# Designing a minibinder against the Tol-pal system-associated acyl-CoA thioesterase

The target is the Tol-pal system-associated acyl-CoA thioesterase from Gammaproteobacteria.

Target sequence: MHFEIPVRVYIEDTDAGGIVFYGNYLKFFERARTDFLRSIGIEQSQTIQQNLIFVVRHVSIGYQEPARLDDRLAISCAVKSLRRTRVIFEQEARRQSDGALLVHAEVEVVAVTMDTLKPRAMPEPLMNTLTMTIEKTDV

Starting minibinder sequence: GARKLSEEEIREILSDLMEEYIKAGVRQGKTFVDVTNEILAKYKERVKEKTGEEPANKEAVRVMKKYFDEIKEKFDEAVAEYNQ

In silico complex, binder last:
Amino acid sequence: MHFEIPVRVYIEDTDAGGIVFYGNYLKFFERARTDFLRSIGIEQSQTIQQNLIFVVRHVSIGYQEPARLDDRLAISCAVKSLRRTRVIFEQEARRQSDGALLVHAEVEVVAVTMDTLKPRAMPEPLMNTLTMTIEKTDV
Amino acid sequence: GARKLSEEEIREILSDLMEEYIKAGVRQGKTFVDVTNEILAKYKERVKEKTGEEPANKEAVRVMKKYFDEIKEKFDEAVAEYNQ
């Protein structure tokens, strides 16, 4: 399954040099993860009611090329690996005009209880559905 | 020995289940997670009926991964149709 959202770079996203401030990619990636989960029926407002939230534990991020004002970006999201309490997402920002890879990230999130923030097992239906999104990995 | 299903038999089972459960689930307000897992449970039942053995959850999930994009597409189409 391939998933992405479009993002247009607005002046508020850029620094004085006219390129996207590096920290704003984390916001773009978070939007993509939220919409990815929603697209497969995982609504965070509903999982909260089940005492389940996802918290980011680690981000590994590499910046290859800048994006500029008015660029149109494709912000991707895919599950790279899945464990009982953890999901590692692989995410990219690509410029739509030429397909250039601008930013690549791996984002580790942990399923935790909302009330205590302790790690918890994801419910089996969520595990099943997330597993089905992982392309070509019968390993 | 225990009978194994061919890829054609698996496709037939899953095609029937998608037809039976996707539109009905959407009309009942079920989420994609709900419908997908209902199909998974029914797939296991159908395999047990035909082979005498219920498949392990991980094995059934692996089979359903091959059909995931189709299930998602049909679910989204059913949602769009229902909201007309």
């Amino acid at each position: 399954m391939h998933f992405e959202i479009p993002v247009r770079v607005y002046i508020e996203d850029t620094d004085a040099g006219g390129i996207v401030f590096y920290g704003n990619y984390l916001k773009f990636f978070e939007r993509a993860r939220t919409d990815f989960l929603r697209s497969i029926g995982i609504e965070q407002s509903q999982t909260i009611q089940q005492n389940l939230i996802f918290v980011v534990r680690h981000v590994s991020i590499g910046y290859q090329e800048p994006a500029r004002l008015d660029d149109r970006l494709a912000i991707s999201c895919a599950v790279k690996s899945l464990r009982r309490t953890r999901v590692i997402f692989e995410q990219e920002a690509r410029r739509q005009s030429d397909g250039a890879l601008l930013v690549h990230a791996e984002v580790e999130v942990v399923a935790v209880t909302m009330d205590t923030l302790k790690p918890r097992a994801m419910p089996e239906p969520l595990m099943n559905t997330l597993t089905m999104t992982i392309e070509k990995t019968d390993v | 020995g225990a009978r194994k299903l061919s890829e054609e038999e698996i496709r037939e089972i899953l095609s029937d289940l998608m037809e039976e459960y996707i539109k009905a689930g959407v009309r009942q307000g079920k989420t994609f997670v709900d419908v997908t897992n209902e199909i998974l449970a029914k797939y296991k039942e159908r395999v047990k009926e035909k082979t005498g053995e219920e498949p392990a959850n991980k094995e059934a999930v692996r089979v359903m991964k091959k059909y995931f994009d189709e299930i998602k597409e049909k679910f989204d189409e059913a949602v769009a149709e229902y909201n007309q």

The structures and outcomes described here are all computed predictions, and none has been checked by experiment.

## Around the target's M132 and M1

The first mutant, T36L in the binder's second helix, is a better predicted binder than the starting design. The original threonine rests against the target's M132. Leucine keeps that contact and also reaches T129, one turn away on the same target helix, while the binder's K65 shifts its packing from the target's T131 to I134. A longer, fully nonpolar side chain probably fills the space beside the methionine more completely. T36L is carried forward.

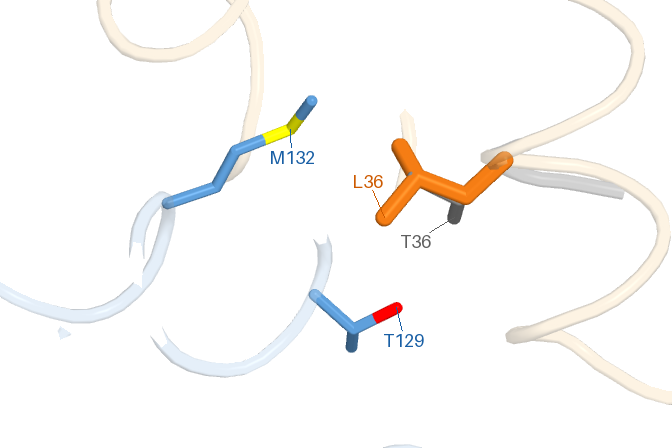
T36L beside the target's T129 and M132, with the old side chain in gray, the new one in orange and target residues in blue. In every panel, a dashed line is a polar contact in that particular model; the discussion ignores those that don't recur across predictions.

Next comes V61Y in the binder's third helix, which is expected to reduce affinity sharply compared with the best design so far. Valine sits against the target's N128, T131 and M132. Tyrosine touches the same residues and adds a hydrogen bond to N128, but the binder's N57 loses its own bond to N128, and the binder's K72 comes away from the target's I40. The large ring may disturb its neighbors more than the new bond can repay, so valine stays.

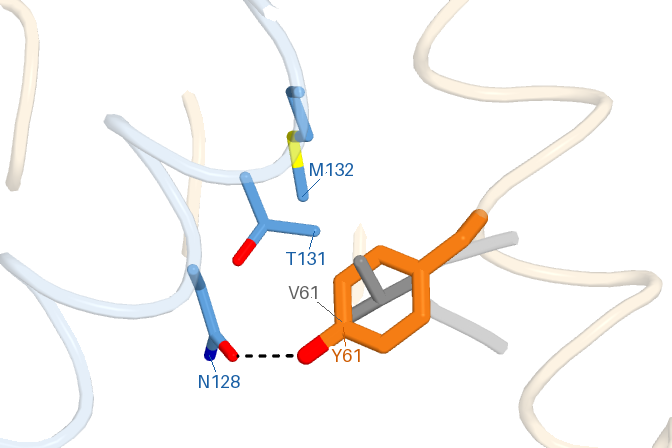
V61Y with the target's N128, T131 and M132.

F68L, further along the third helix, makes a poorer predicted binder. Leucine meets the target's M132 and T133 just as phenylalanine does. Elsewhere, the binder's K65 gains a hydrogen bond to the target's T137, and its K72 loses touch with the target's I40. The likely cost is that leucine buries less surface than a broad aromatic ring, even against the same partners.

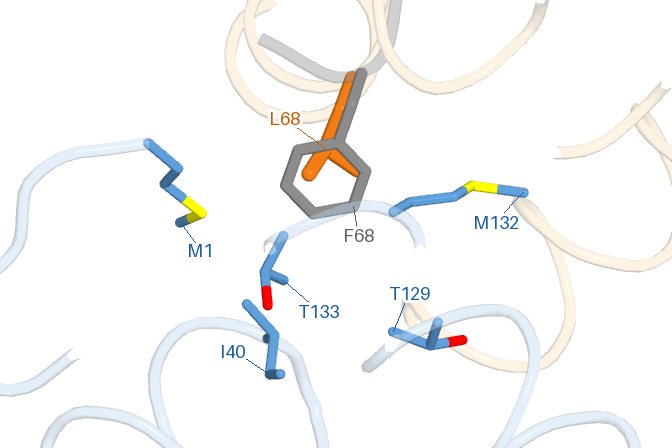
F68L among the target's M1, I40, T129, M132 and T133.

At the neighboring binder position, D69L leaves predicted affinity about where it was. Aspartate only grazes the target's M1, whereas leucine settles against it. Chain ends are often mobile, which may be why a nonpolar contact with the target's first residue brings no clear benefit. The change is not kept.

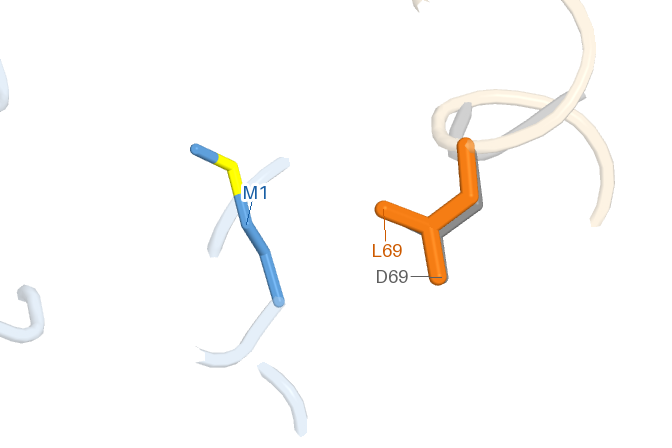
D69L next to the target's M1.

## The I40 region and the helix from E124 to T133

V33H, in the binder's second helix, is expected to enhance affinity. Valine lies against the target's G41, P125 and T129. Histidine retains G41 and P125, extends to I42 and forms a hydrogen bond with T129. Its backbone also hydrogen-bonds to the backbone of the target's I40, and the binder's loop residue T31 now meets the target's G41.

Histidine offers both a flat ring for packing and nitrogens for hydrogen bonding, a combination that seems to suit this partly polar junction between a target loop and helix. V33H joins T36L in the best design so far.

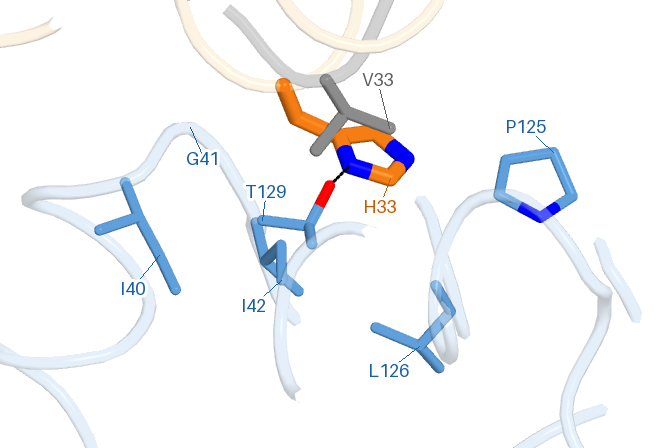
V33H with the target's I40, G41, I42, P125, L126 and T129.

With N57E in the third helix, the design becomes a poorer predicted binder. The neutral asparagine hydrogen-bonds to the target's E124 and N128. Glutamate keeps the bond to N128 but places its negative charge beside that of E124, and the binder's N37 also loses its bond to N128. Trading a hydrogen bond donor for a repelling charge is the probable cause, and asparagine remains.

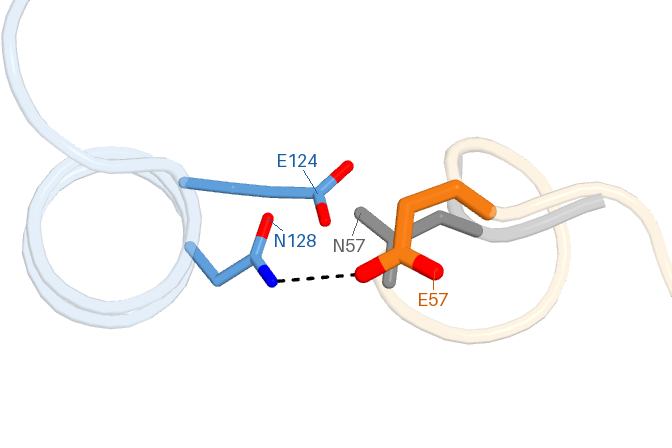
N57E alongside the target's E124 and N128.

F32W enlarges an aromatic side chain in the binder's second helix and is expected to reduce affinity greatly. Either ring lies against the target's I40, so the differences show up elsewhere. The binder's K72 loses its packing against I40 and its hydrogen bond to the backbone of the target's S39, while the binder's K65 no longer packs against the target's I134. Tryptophan may be too bulky to fit without displacing the third helix.

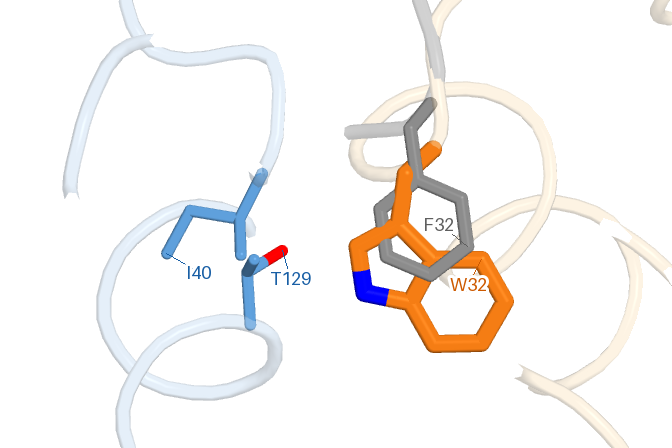
F32W near the target's I40 and T129.

Back at binder position 36, L36F gives a much poorer predicted binder. Phenylalanine still touches the target's M132 but gives up leucine's contact with T129. The effect spreads: the binder's L40 parts from M132, and its N57 and V61 both lose their hold on the target's N128. This suggests a space that accommodates leucine but is pried open by a rigid ring. Leucine is retained.

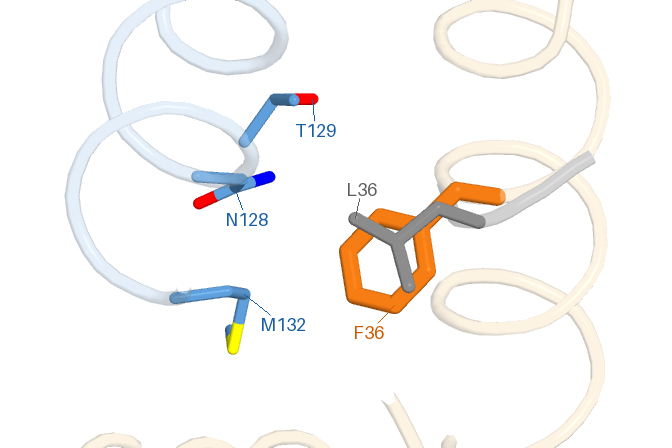
L36F with the target's N128, T129 and M132.

The mutant F32L is predicted to bind about as well as the best design so far. Leucine takes over phenylalanine's contact with the target's I40. Nearby contacts shuffle, with the binder's K72 exchanging its hydrogen bond to the target's S39 for packing against S39 and M1, and the binder's L36 and V61 slipping off the target's T129 and M132, respectively. Position 32 appears to tolerate a smaller hydrophobic residue far more easily than a larger one. With no clear gain, phenylalanine stays.

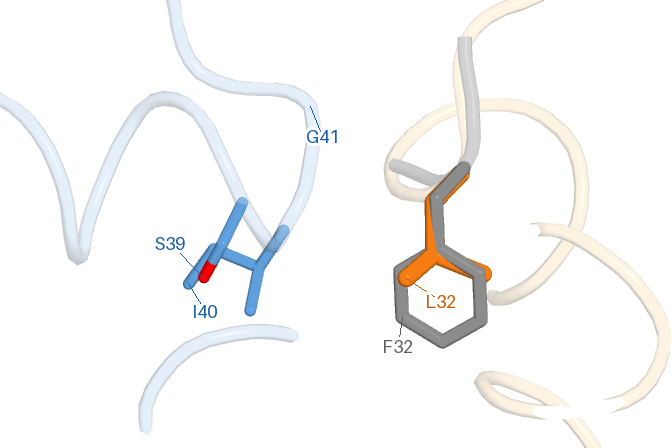
F32L beside the target's S39, I40 and G41.

## Along the binder's second and third helices

R62S removes a positive charge from the third helix and makes no appreciable difference to predicted affinity. Neither arginine nor serine has a lasting contact with the target, which probably explains why this position is so much more forgiving than the binder's adjacent V61. The design keeps its arginine.

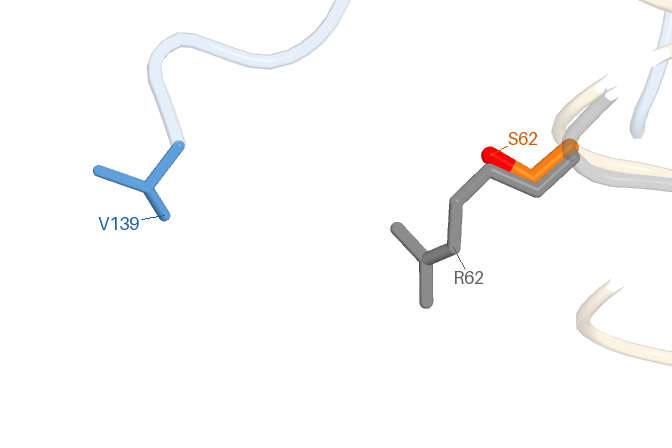
R62S shown with the target's V139.

L40H, in the binder's second helix, is expected to reduce affinity. Leucine lies across the target's N128 and M132, while histidine touches only M132. The target's N128 also loses its hydrogen bond with the binder's N37 and its packing with the binder's V61. The polar ring that suits position 33 seems a worse match here, where a flexible hydrocarbon can mold itself to the methionine.

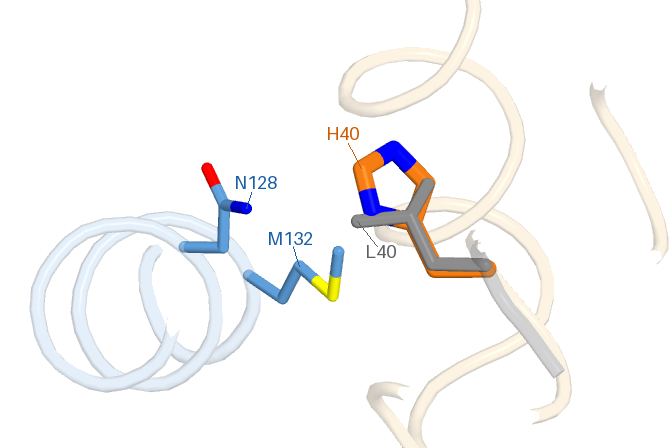
L40H next to the target's N128 and M132.

Changing the binder's leucine 36 to glutamine, L36Q, produces a far poorer predicted binder. Glutamine holds on to the target's M132 but not T129, and no other contact changes. That is a small difference for so large an effect, especially as F32L loses the same T129 contact without a clear penalty. A plausible reason is that the amide must shed water to enter a nonpolar site and finds no hydrogen bond with the target in return.

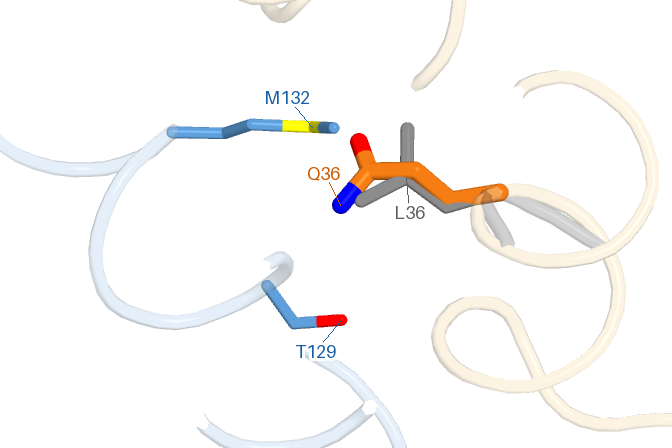
L36Q by the target's T129 and M132.

V61A trims a side chain on the third helix, and the result is a poorer predicted binder. Where valine fits against the target's N128, T131 and M132, alanine merely brushes M132. Together with the tyrosine mutant, this points to a narrow size preference, with alanine too short to fill the space and tyrosine too large for it.

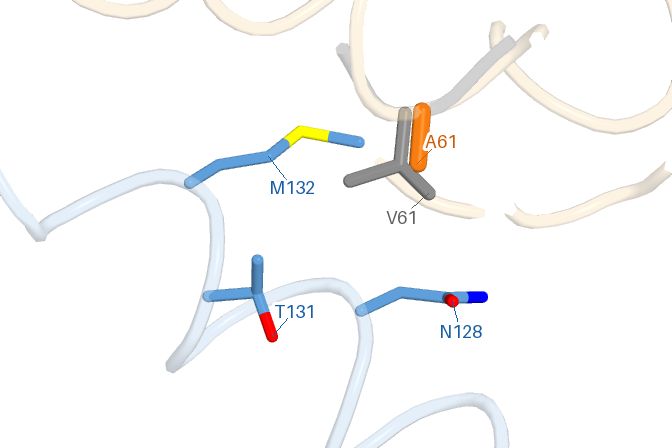
V61A with the target's N128, T131 and M132.

One turn further along that helix, K65S is expected to leave affinity essentially unchanged. Lysine leans on the target's M132 and I134 and hydrogen-bonds to the I134 backbone, whereas serine keeps only the M132 contact. The links to I134 therefore look dispensable, perhaps because holding a flexible lysine against a loop costs about as much as it earns. The change is not adopted.

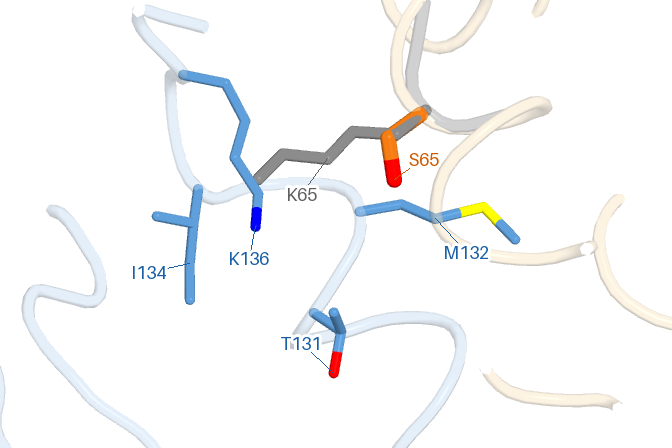
K65S near the target's T131, M132, I134 and K136.

For N37F, in the binder's second helix, the prediction is a steep fall in affinity. Asparagine nestles against the target's P125 and hydrogen-bonds to its backbone, as well as to N128 and T129. Phenylalanine preserves the packing but none of those bonds. Its ring presumably covers polar groups on the target while offering them nothing to pair with, so asparagine stays.

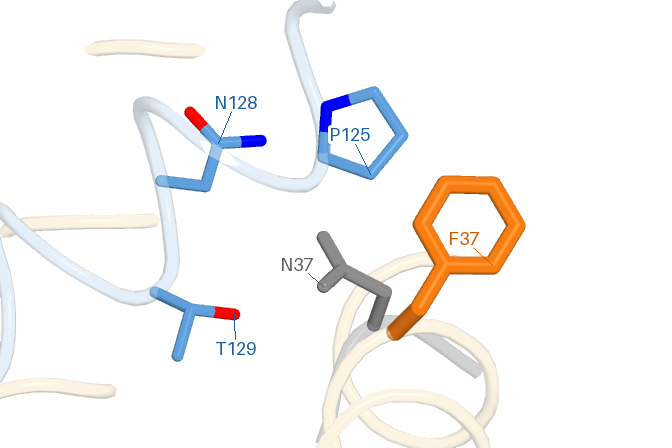
N37F among the target's P125, N128 and T129.

## The hydrophobic center and the binder's periphery

F68N puts a small amide on the third helix and yields a much poorer predicted binder. In the best design so far, phenylalanine covers the target's M1, M132 and T133. The mutant cannot be placed reliably on the target, so there are no new contacts to compare. Since leucine costs less here than asparagine does, both size and hydrophobicity probably matter.

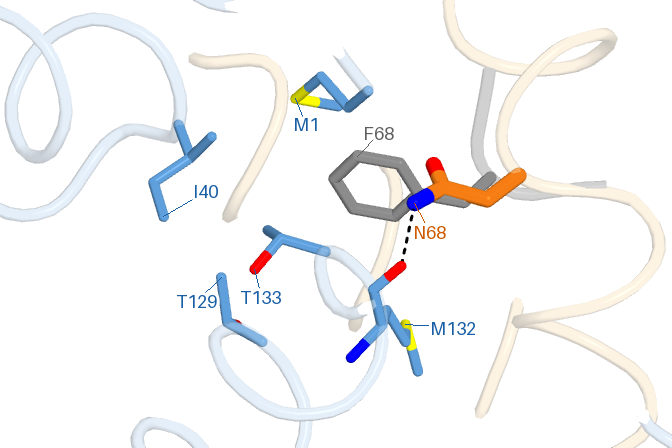
F68N shown with the target's M1, I40, T129, M132 and T133.

K66V, also in the third helix, makes neither a better nor a poorer predicted binder. The lysine does not engage the target consistently, and nor does the valine that replaces it. This position seems to lie outside the working interface, and it is left as lysine.

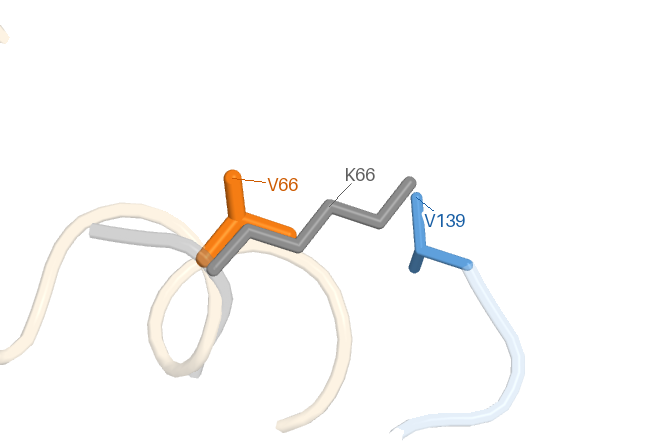
K66V and the target's V139.

In the binder's first helix, A24P has little effect on expected affinity. Neither residue maintains contact with the target. Proline often disrupts helices, so a neutral binding prediction should not be read as evidence that the binder's stability is unaffected. Alanine is kept.

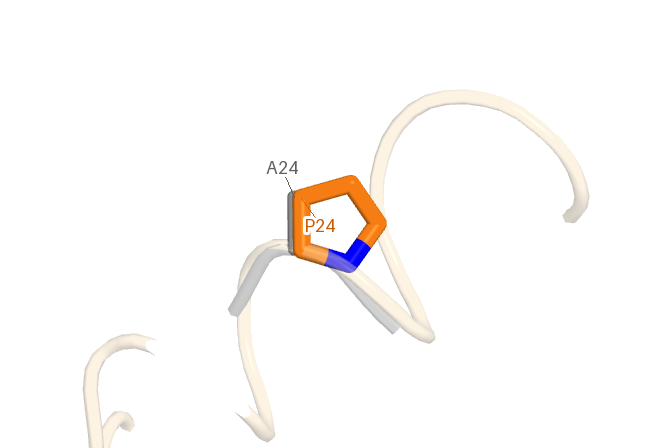
A24P, with no target residue near enough to be drawn.

L36E introduces a negative charge on the second helix and is expected to reduce affinity severely. Leucine fits against the target's T129 and M132, but with glutamate no dependable arrangement of the complex emerges. Burying a carboxylate without a compensating partner is costly, which is the likely explanation and agrees with the glutamine result. Leucine stays in place.

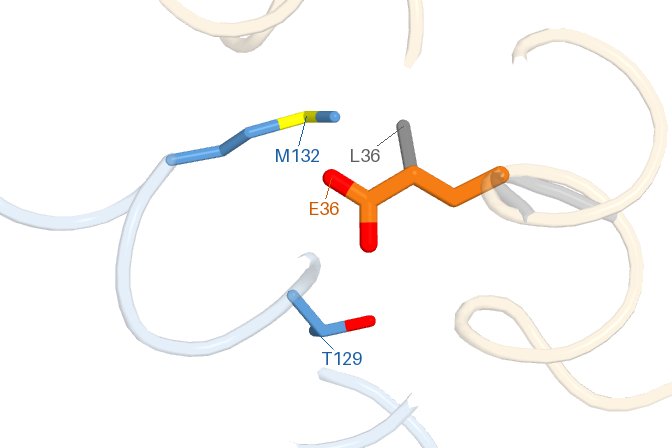
L36E laid onto the earlier design's pose, beside the target's T129 and M132.

## The whole interface

The best design overall carries T36L and V33H, and it is a far better predicted binder than the starting minibinder. Its interface is modelled with confidence and is formed mainly by the binder's second and third helices.

Final sequence: GARKLSEEEIREILSDLMEEYIKAGVRQGKTFHDVLNEILAKYKERVKEKTGEEPANKEAVRVMKKYFDEIKEKFDEAVAEYNQ

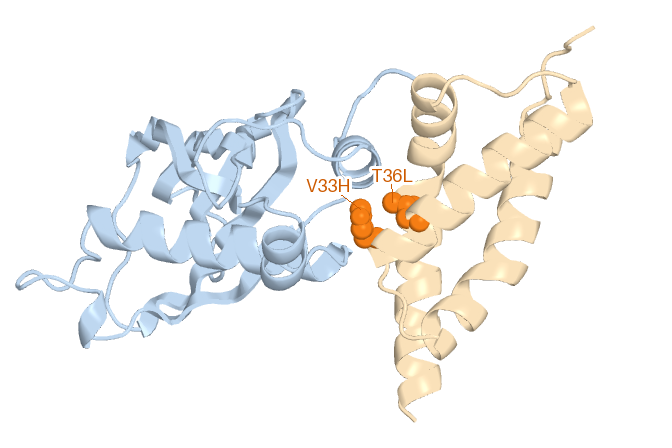
The final complex, with the target in pale blue, the binder in pale orange and the side chains that differ from the start as orange spheres.

The predictions favor a closely fitted hydrophobic cluster around the target's M132. On the binder, that means leucine at 36, leucine over histidine at 40, a compact valine at 61 and a broad phenylalanine at 68. The binder's M64 also touches this methionine, though its contribution is untested. Position 36 is especially selective: leucine improves on threonine, while phenylalanine, glutamine and glutamate are all expected to bind much more weakly than leucine.

Beside that cluster, the predictions favor polar side chains with well-matched partners. The binder's H33 bridges the target's I40 to I42 stretch and the helix bearing P125 and T129. The binder's N37 hydrogen-bonds to the target's P125 backbone, N128 and T129, and its N57 bonds to the target's E124 and N128. Facing the target's I40, binder position 32 does about equally well with phenylalanine or leucine. The changes tried at binder positions 24, 62, 65, 66 and 69 make little predicted difference.

The things to avoid, on these predictions, are oversized rings at binder positions 32, 36 and 61, smaller side chains at 61 and 68, polar residues at 36, 40 and 68, a nonpolar ring in place of N37, and a negative charge facing the target's E124. This surface appears to want nonpolar side chains of just the right size around its M132, bordered by hydrogen bonding partners for its N128 and T129.